Designing a nanobody against an integron cassette protein

An aspartate sits on a loop of the target, an integron cassette protein from Gammaproteobacteria, and two loops of the starting nanobody meet around it. Beside it lies a stretch of strands offering both acidic and hydrophobic side chains.

Target sequence: MSHNHTFSEQDWPFDCPVETLVVTTKLVYDKSEPIVQVIHYEDGEWQFMCNTTDDPDDGIVVCMGCFFQKFPEVAQLADLPLGFDAYRDDINQPWDIEKLED

Starting nanobody: EVQLLESGGGEVQPGGSLRLSCAASGFTRGPLSMSWYRQAPGKQREWVSTILSGGNANYAESVKGRFTISRDNAKNTLYLQMSSLRAEDTAVYYCAASKIVRWGIDRFSASAFDYWGQGTLVTVKP

This is the structural model for those sequences.
């Protein structure tokens, strides 16, 4: 596993360290399947999920720096509070933000 | 208020077919995961099938090849096409939904779903 990214403080939009591990799917990361839900759990975990797999074998963990470098659009959600999610029907829709019910 | 209403249950001969529907109302944004569960008399509720809003579907081993789950996202309606029905398929069938995709091995647990219907009875005659 190699990290091919360097960010200045001005270029890093998240409050977490660049090396923070985040959860996504192989379909998002390897196939650019649209991200339709982003979850920022109370414990600080970030998830960036498509709606086309829930298979554990498709789950992957990557560093936030690597993820952001590949998907810079997620900077839009850098201020997503702990315990909230962001949802959209497709890539062309604005994010709908709600507090997680649990 | 979110409501899930199942329909389409009834009596059927062995080898027959039924199509169940679940109308979902009251969601301000579409549920990302919808599922069917069933409970036979004297048994624990068991998972039958789950479909994501993107169309990916999973099935319990006992129904693979006989049941097909589908959904119409525009109508917020979930379907279960059941064929080759057997006596052991007799149960109350429940619709369930979640606003998030549950990832991992617990994704088919009943606790993964926040919204439930009242059920529809399917009886496969002897």
């Amino acid at each position: 596993m190699s990290h091919n990214h360097t960010f200045s403080e001005q270029d890093w939009p998240f409050d977490c360290p660049v090396e923070t591990l985040v959860v996504t799917t192989k379909l998002v990361y390897d196939k650019s399947e649209p991200i339709v839900q982003v979850i920022h759990y109370e414990d600080g975990e970030w998830q960036f999920m498509c709606n086309t797999t829930d298979d554990p074998d498709d789950g992957i963990v990557v560093c936030m720096g690597c993820f952001f470098q590949k998907f810079p659009e997620v900077a839009q959600l850098a201020d997503l509070p702990l315990g909230f999610d962001a949802y959209r029907d497709d890539i062309n829709q604005p994010w709908d933000i709600e507090k997680l019910e649990d | 208020e979110v409501q899930l209403l199942e329909s389409g249950g009834g009596e059927v001969q062995p080898g027959g077919s039924l199509r169940l529907s679940c109308a979902a109302s009251g969601f301000t944004r579409g549920p990302l995961s919808m599922s069917w569960y069933r409970q036979a008399p004297g048994k624990q509720r068991e998972w039958v099938s789950t479909i994501l809003s993107g169309g990916n579907a999973n099935y319990a081993e006992s129904v693979k090849g006989r049941f097909t789950i589908s959904r119409d996202n525009a109508k917020n309606t979930l379907y279960l096409q059941m064929s080759s029905l057997r006596a052991e398929d007799t149960a109350v069938y429940y619709c369930a939904a979640s606003k998030i995709v549950r990832w991992g091995i617990d994704r088919f647990s009943a606790s993964a779903f926040d919204y439930w219907g009242q059920g529809t009875l399917v009886t496969v005659k002897p």

All structures here are predicted, and every change in binding is a computational judgment of them, not a measurement. Residues are numbered sequentially along each chain, without an antibody scheme. Each round makes a substitution in the working design, the best nanobody so far.

Q: Binder Gly104, in CDR3, only grazes target Asp54 and Pro56. Is G104A something I'd regret ordering?

A: Probably; predicted binding gets worse. No reliable pose emerges, so contacts cannot explain the loss. The loop may need glycine's flexibility.

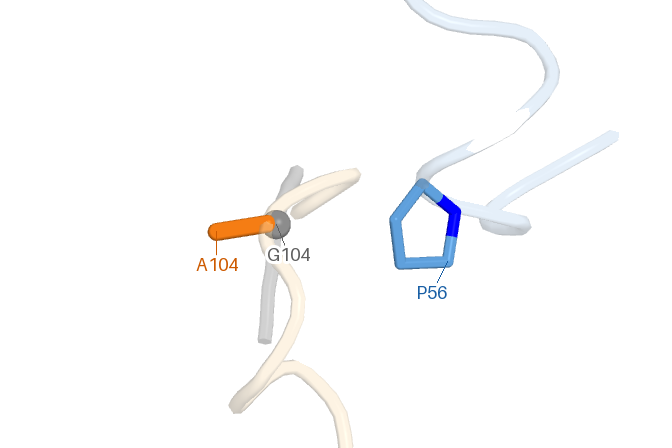
G104A beside target Pro56, with the old side chain gray, the new one orange and target residues blue. Each close-up shows one of several predicted models, with close polar atoms joined by dashes; the description keeps to bonds found in a majority of the models.

Q: Binder Trp103, in CDR3, rests against target Val23, Met49, Pro56 and Gly59. Does W103L make the nanobody less effective at binding?

A: No, it is predicted to be more effective, and W103L is kept. Leucine lies against target Met49 and Asp54. Binder Thr28 gains a hydrogen bond to target Glu98, while binder Val101 loses its backbone bond to target Gln37. A smaller, aliphatic side chain may let the loop settle better.

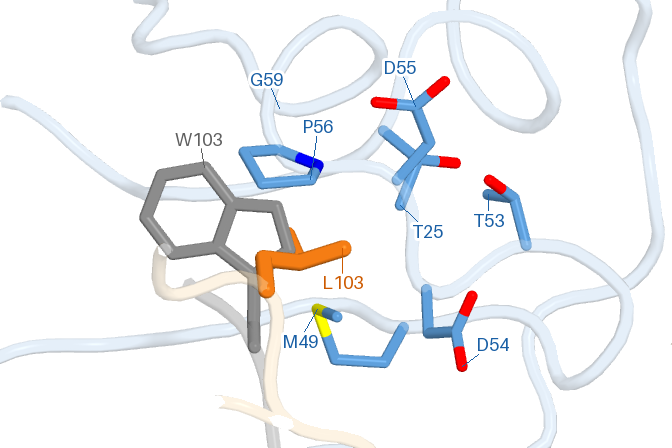
W103L among target residues including Met49, Asp54 and Pro56.

Q: Binder Ser33, in CDR1, has no lasting contact with the target. Should S33K be considered a downgrade from the working design?

A: No, it is computed as a lateral move, and serine stays. Lysine forms a salt bridge with target Asp54, but binder Asn58 and Arg107 lose hydrogen bonds to that residue, perhaps cancelling the gain.

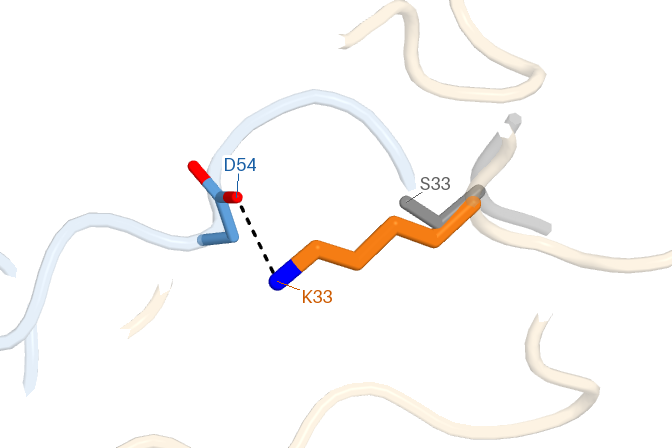
S33K beside target Asp54.

Q: Binder Ile105, in CDR3, just brushes target Pro56. Would I regret ordering I105V?

A: Not really; predicted binding is about unchanged, and isoleucine stays. Valine makes no persistent contact, suggesting that neither side chain contributes much.

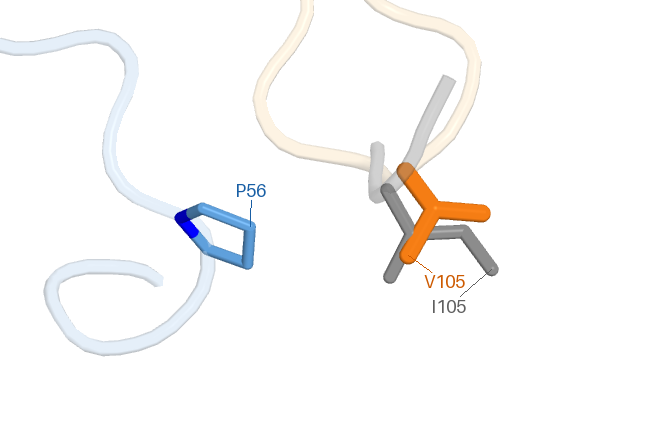
I105V beside target Pro56.

Q: Binder Gly30, in CDR1, scarcely reaches target Tyr87. Does G30P render the binder less effective?

A: No, more effective in the model, so G30P is carried forward. Proline sits against the Tyr87 ring, and binder Arg107 gains contact with target Asp55. Replacing a flexible glycine may also steady the loop.

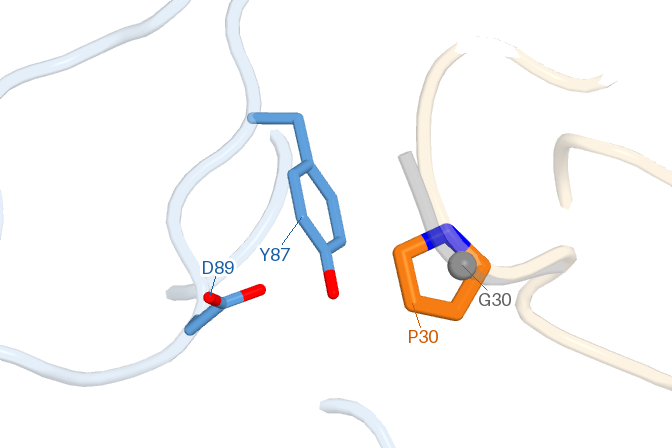
G30P with target Tyr87 and Asp89.

Q: Binder Leu52, in CDR2, lies along the target loop from Asn51 to Asp54. Is L52Q a downgrade?

A: Yes, a predicted downgrade. Glutamine hydrogen-bonds to target Asp54 but gives up the rest of that stretch. Despite new polar contacts elsewhere, binder Arg29 and Arg107 lose salt bridges to target Asp96 and Asp54, respectively. Leucine's nonpolar surface probably covers this loop better.

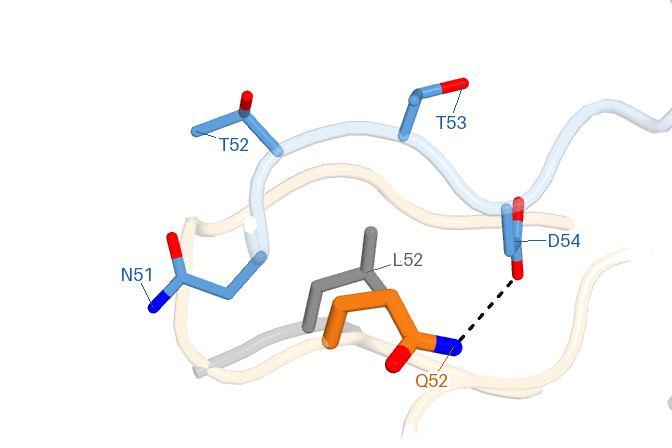
L52Q with target Asn51, Thr52, Thr53 and Asp54.

Q: Binder Pro30 leans on target Tyr87. Is P30M an order I'd regret?

A: Not really; modelled binding is much the same, and proline stays. Methionine only skims target Tyr87 and Asp89, so the earlier gain may owe more to replacing glycine than to touching the ring.

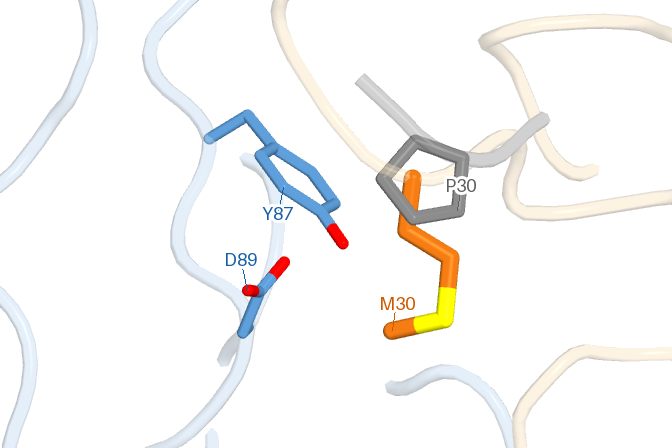
P30M with target Tyr87 and Asp89.

Q: Binder Gly54, in CDR2, shares a backbone-to-backbone hydrogen bond with target Asn51. Does G54D make binding less effective?

A: Yes, far less effective, the model predicts. The new aspartate presses against target Asn51 and Thr52, but the backbone bond disappears and binder Leu52 loses contact with Asn51. A side chain here probably holds the backbones apart.

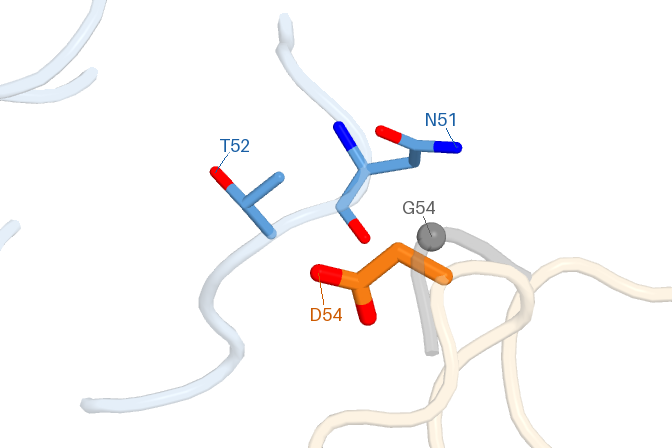
G54D with target Asn51 and Thr52.

Q: Binder Ser53, also in CDR2, hydrogen-bonds to target Asn51. Should we count S53T as a downgrade?

A: No, the prediction is essentially a lateral move, and serine stays. Threonine keeps the bond, presumably because it also carries a hydroxyl.

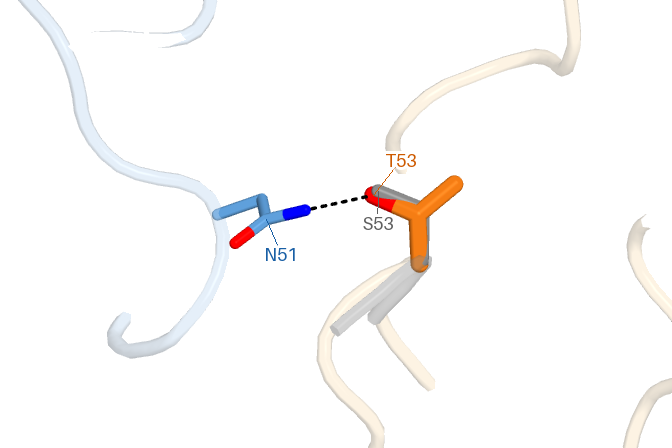
S53T beside target Asn51.

Q: Binder Gly54 pairs its backbone with that of target Asn51. Would I regret ordering G54T?

A: Probably; predicted binding gets far worse. Threonine hardly meets target Asn51 and Thr52, the backbone bond is lost again, and CDR1 loses contacts with target Tyr87 and Asp96. Since a neutral residue also fares badly, the likely cause is crowding or backbone shape more than charge.

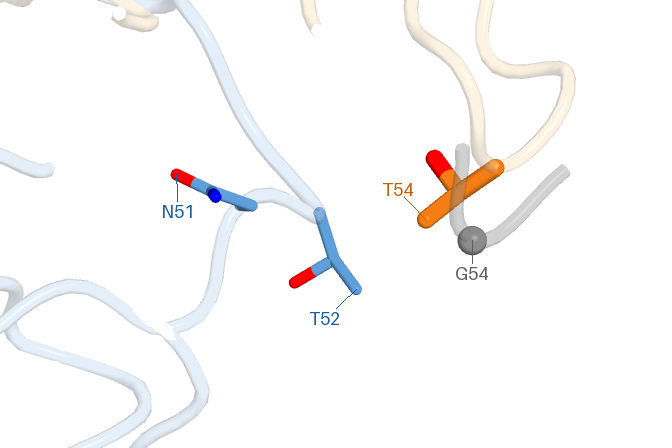
G54T with target Asn51 and Thr52.

Q: Binder Arg107, in CDR3, lies against target Asp54 and Asp55, forming a salt bridge with the former. Does R107N leave the binder less effective?

A: Yes, less effective by prediction. Asparagine still touches Asp54 and hydrogen-bonds to its backbone, but the salt bridge is gone. This acidic loop seems to favor a positive partner.

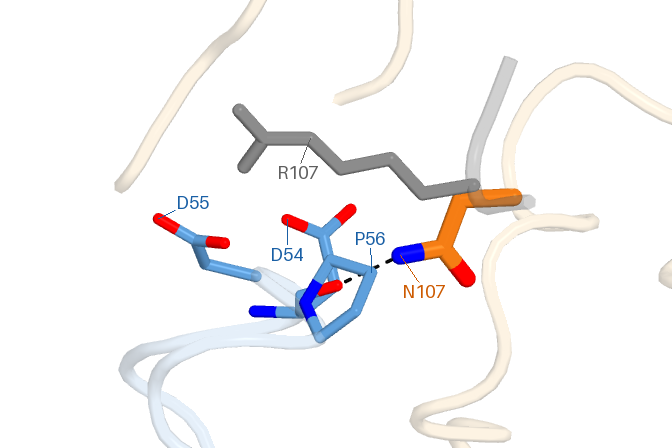
R107N with target Asp54, Asp55 and Pro56.

Q: Binder Lys99, in CDR3, hydrogen-bonds through its backbone to target Gln37. Is K99E a step down from the working design?

A: Yes, a computed step down. The backbone bond survives, though binder Arg107 loses contact with target Asp55. Lysine bridges to target Glu98 in some models, including the starting one, so its positive charge may suit this acidic neighborhood.

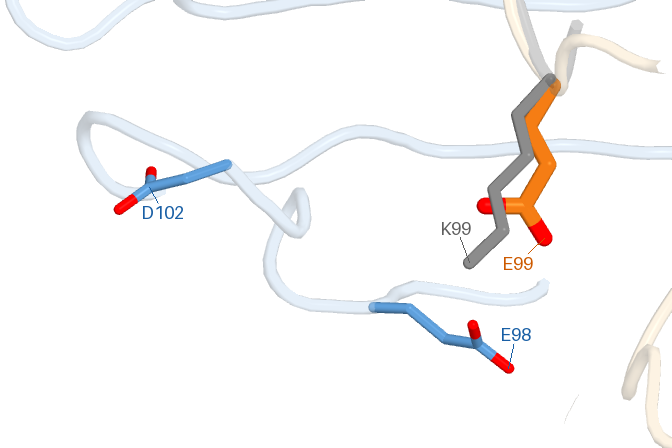
K99E with target Glu98 and Asp102.

Q: Binder Ile100, in CDR3, nestles against target Gln37 and Ile39. Is I100H something I'd regret ordering?

A: Probably; binding is expected to weaken. Histidine keeps Ile39 and hydrogen-bonds to target Asp85, but leaves Gln37, while binder Arg107 leaves target Asp55. The polar bond apparently does not repay the loss of isoleucine's hydrophobic fit.

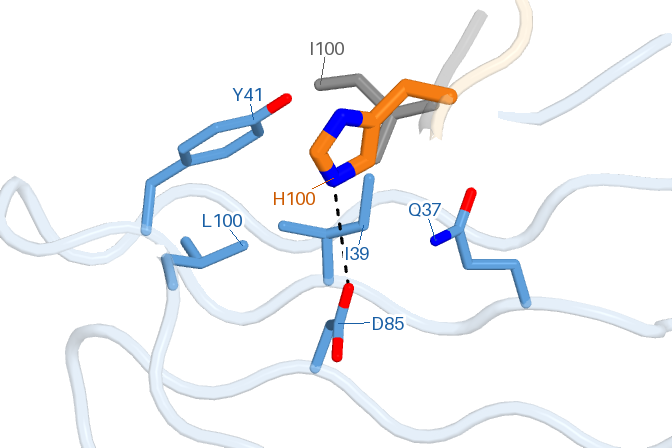
I100H among target residues including Gln37, Ile39 and Asp85.

Q: Binder Arg107 touches target Asp55 and pairs its charge with target Asp54. Does R107S render the binder less effective?

A: Yes, the model finds it less effective. Serine offers only a hydrogen bond to the Asp54 backbone. As with asparagine, a short neutral residue seems unable to replace arginine's reach and charge.

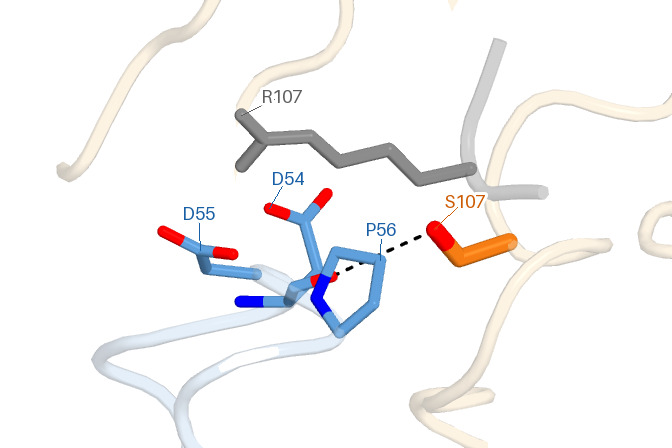
R107S with target Asp54, Asp55 and Pro56.

Q: Binder Ser33 still has no stable target partner. Should S33K be considered a downgrade from the present working design?

A: No, a predicted upgrade, and it is kept. Lysine again bridges to target Asp54, now with no contacts lost, and binder Arg107 gains a salt bridge to target Asp55. Only G30P separates this attempt from the earlier one, suggesting that the lysine's value depends on the loop around it.

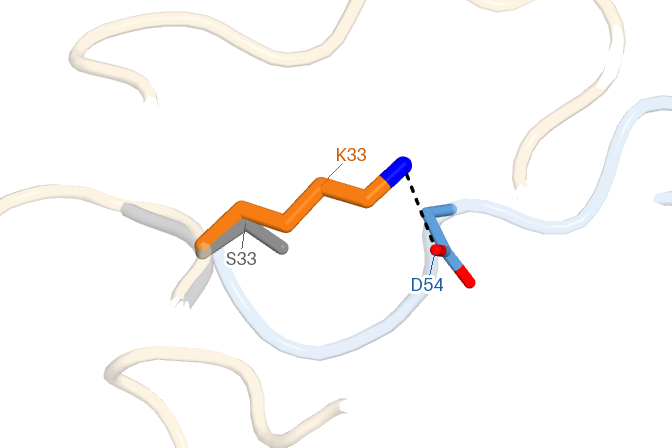
S33K beside target Asp54.

Q: Binder Leu103 sits against target Met49 and Asp54. Would I regret ordering L103H?

A: Probably; computed binding gets worse. Histidine keeps both contacts, adds target Thr25 and Gly59, and hydrogen-bonds to the backbone of target Asp55, so the contacts do not explain the result. Given tryptophan's showing, this spot may prefer an aliphatic side chain to a ring.

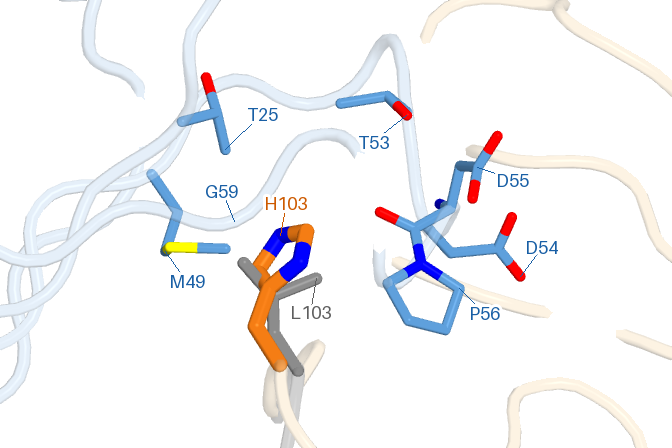
L103H among target residues including Thr25, Met49, Asp54, Asp55 and Gly59.

Q: Binder Leu32, in CDR1, touches target Gln37 and Tyr87. Does L32M make the nanobody less effective?

A: No, it is predicted to bind more effectively, and L32M joins the working design. Methionine keeps Gln37 and trades Tyr87 for target Val36 and Asn51. Its longer, unbranched chain probably reaches where leucine cannot.

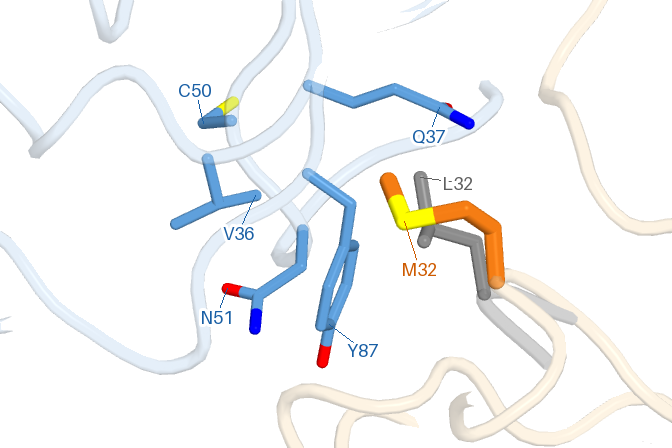
L32M with target Val36, Gln37, Cys50, Asn51 and Tyr87.

Q: Binder Lys99 holds target Gln37 through a backbone hydrogen bond. Does K99Y count as a downgrade?

A: Yes, a modelled downgrade. That bond persists, but binder Arg29 loses its salt bridge and hydrogen bond to target Asp96. Tyrosine and glutamate both remove a positive charge here, which may be their shared cost.

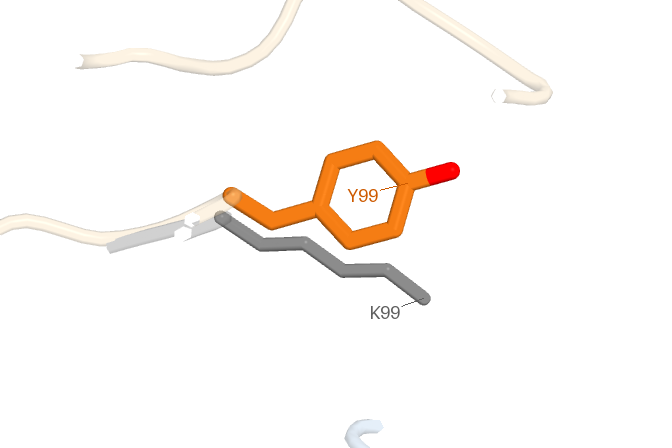
K99Y, with no target residue near enough to be drawn.

Q: Binder Lys33 forms a salt bridge with target Asp54. Is K33V an order I'd regret?

A: Probably; predicted binding weakens. Valine finds no steady partner, although binder Met32 picks up target Tyr87. Losing the charge pair is the likely reason.

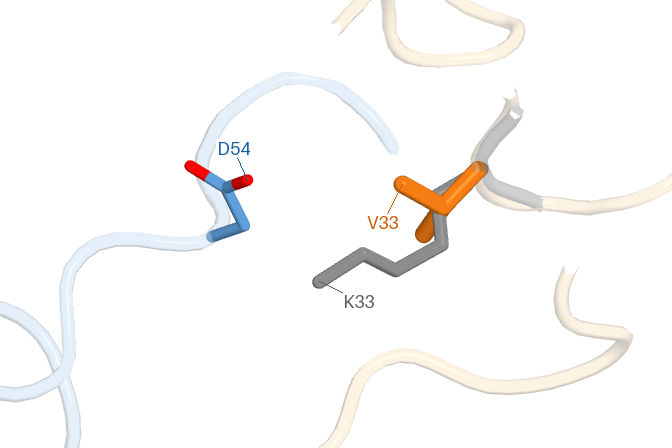
K33V beside target Asp54.

The best design overall carries G30P/L32M/S33K/W103L. It is predicted to bind far better than the starting nanobody, and its interface is modelled with confidence.

Final nanobody: EVQLLESGGGEVQPGGSLRLSCAASGFTRPPMKMSWYRQAPGKQREWVSTILSGGNANYAESVKGRFTISRDNAKNTLYLQMSSLRAEDTAVYYCAASKIVRLGIDRFSASAFDYWGQGTLVTVKP

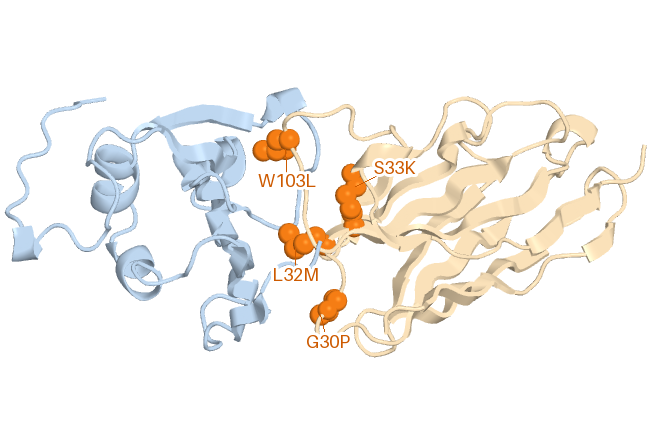
The whole final complex, with the target pale blue, the binder pale orange and the side chains that differ from the start as orange spheres.

The predictions favor positive charge around the target's acidic loop, with binder Lys33 bridging to target Asp54 and binder Arg107 to both Asp54 and Asp55. Binder Arg29, never itself varied, engages another acidic group, target Asp85, Asp96 and Glu98. Lysine is also preferred at binder position 99, even though its lasting bond is made by the backbone.

Around those charges, the models favor nonaromatic hydrophobic side chains on the binder: Met32 against target Val36, Gln37 and Asn51, Leu52 along target Thr52 to Asp54, Ile100 on target Ile39 and Tyr41, and Leu103 on target Met49. Binder position 30 does about equally well with proline or methionine, and positions 53 and 105 tolerate the conservative substitutions tried.

Above all, the predictions argue against replacing binder Gly54, whose backbone meets that of target Asn51, and less certainly against replacing binder Gly104. They also discourage removing the positive charges, or exchanging a hydrophobic fit for a polar side chain, even one that brings a new hydrogen bond.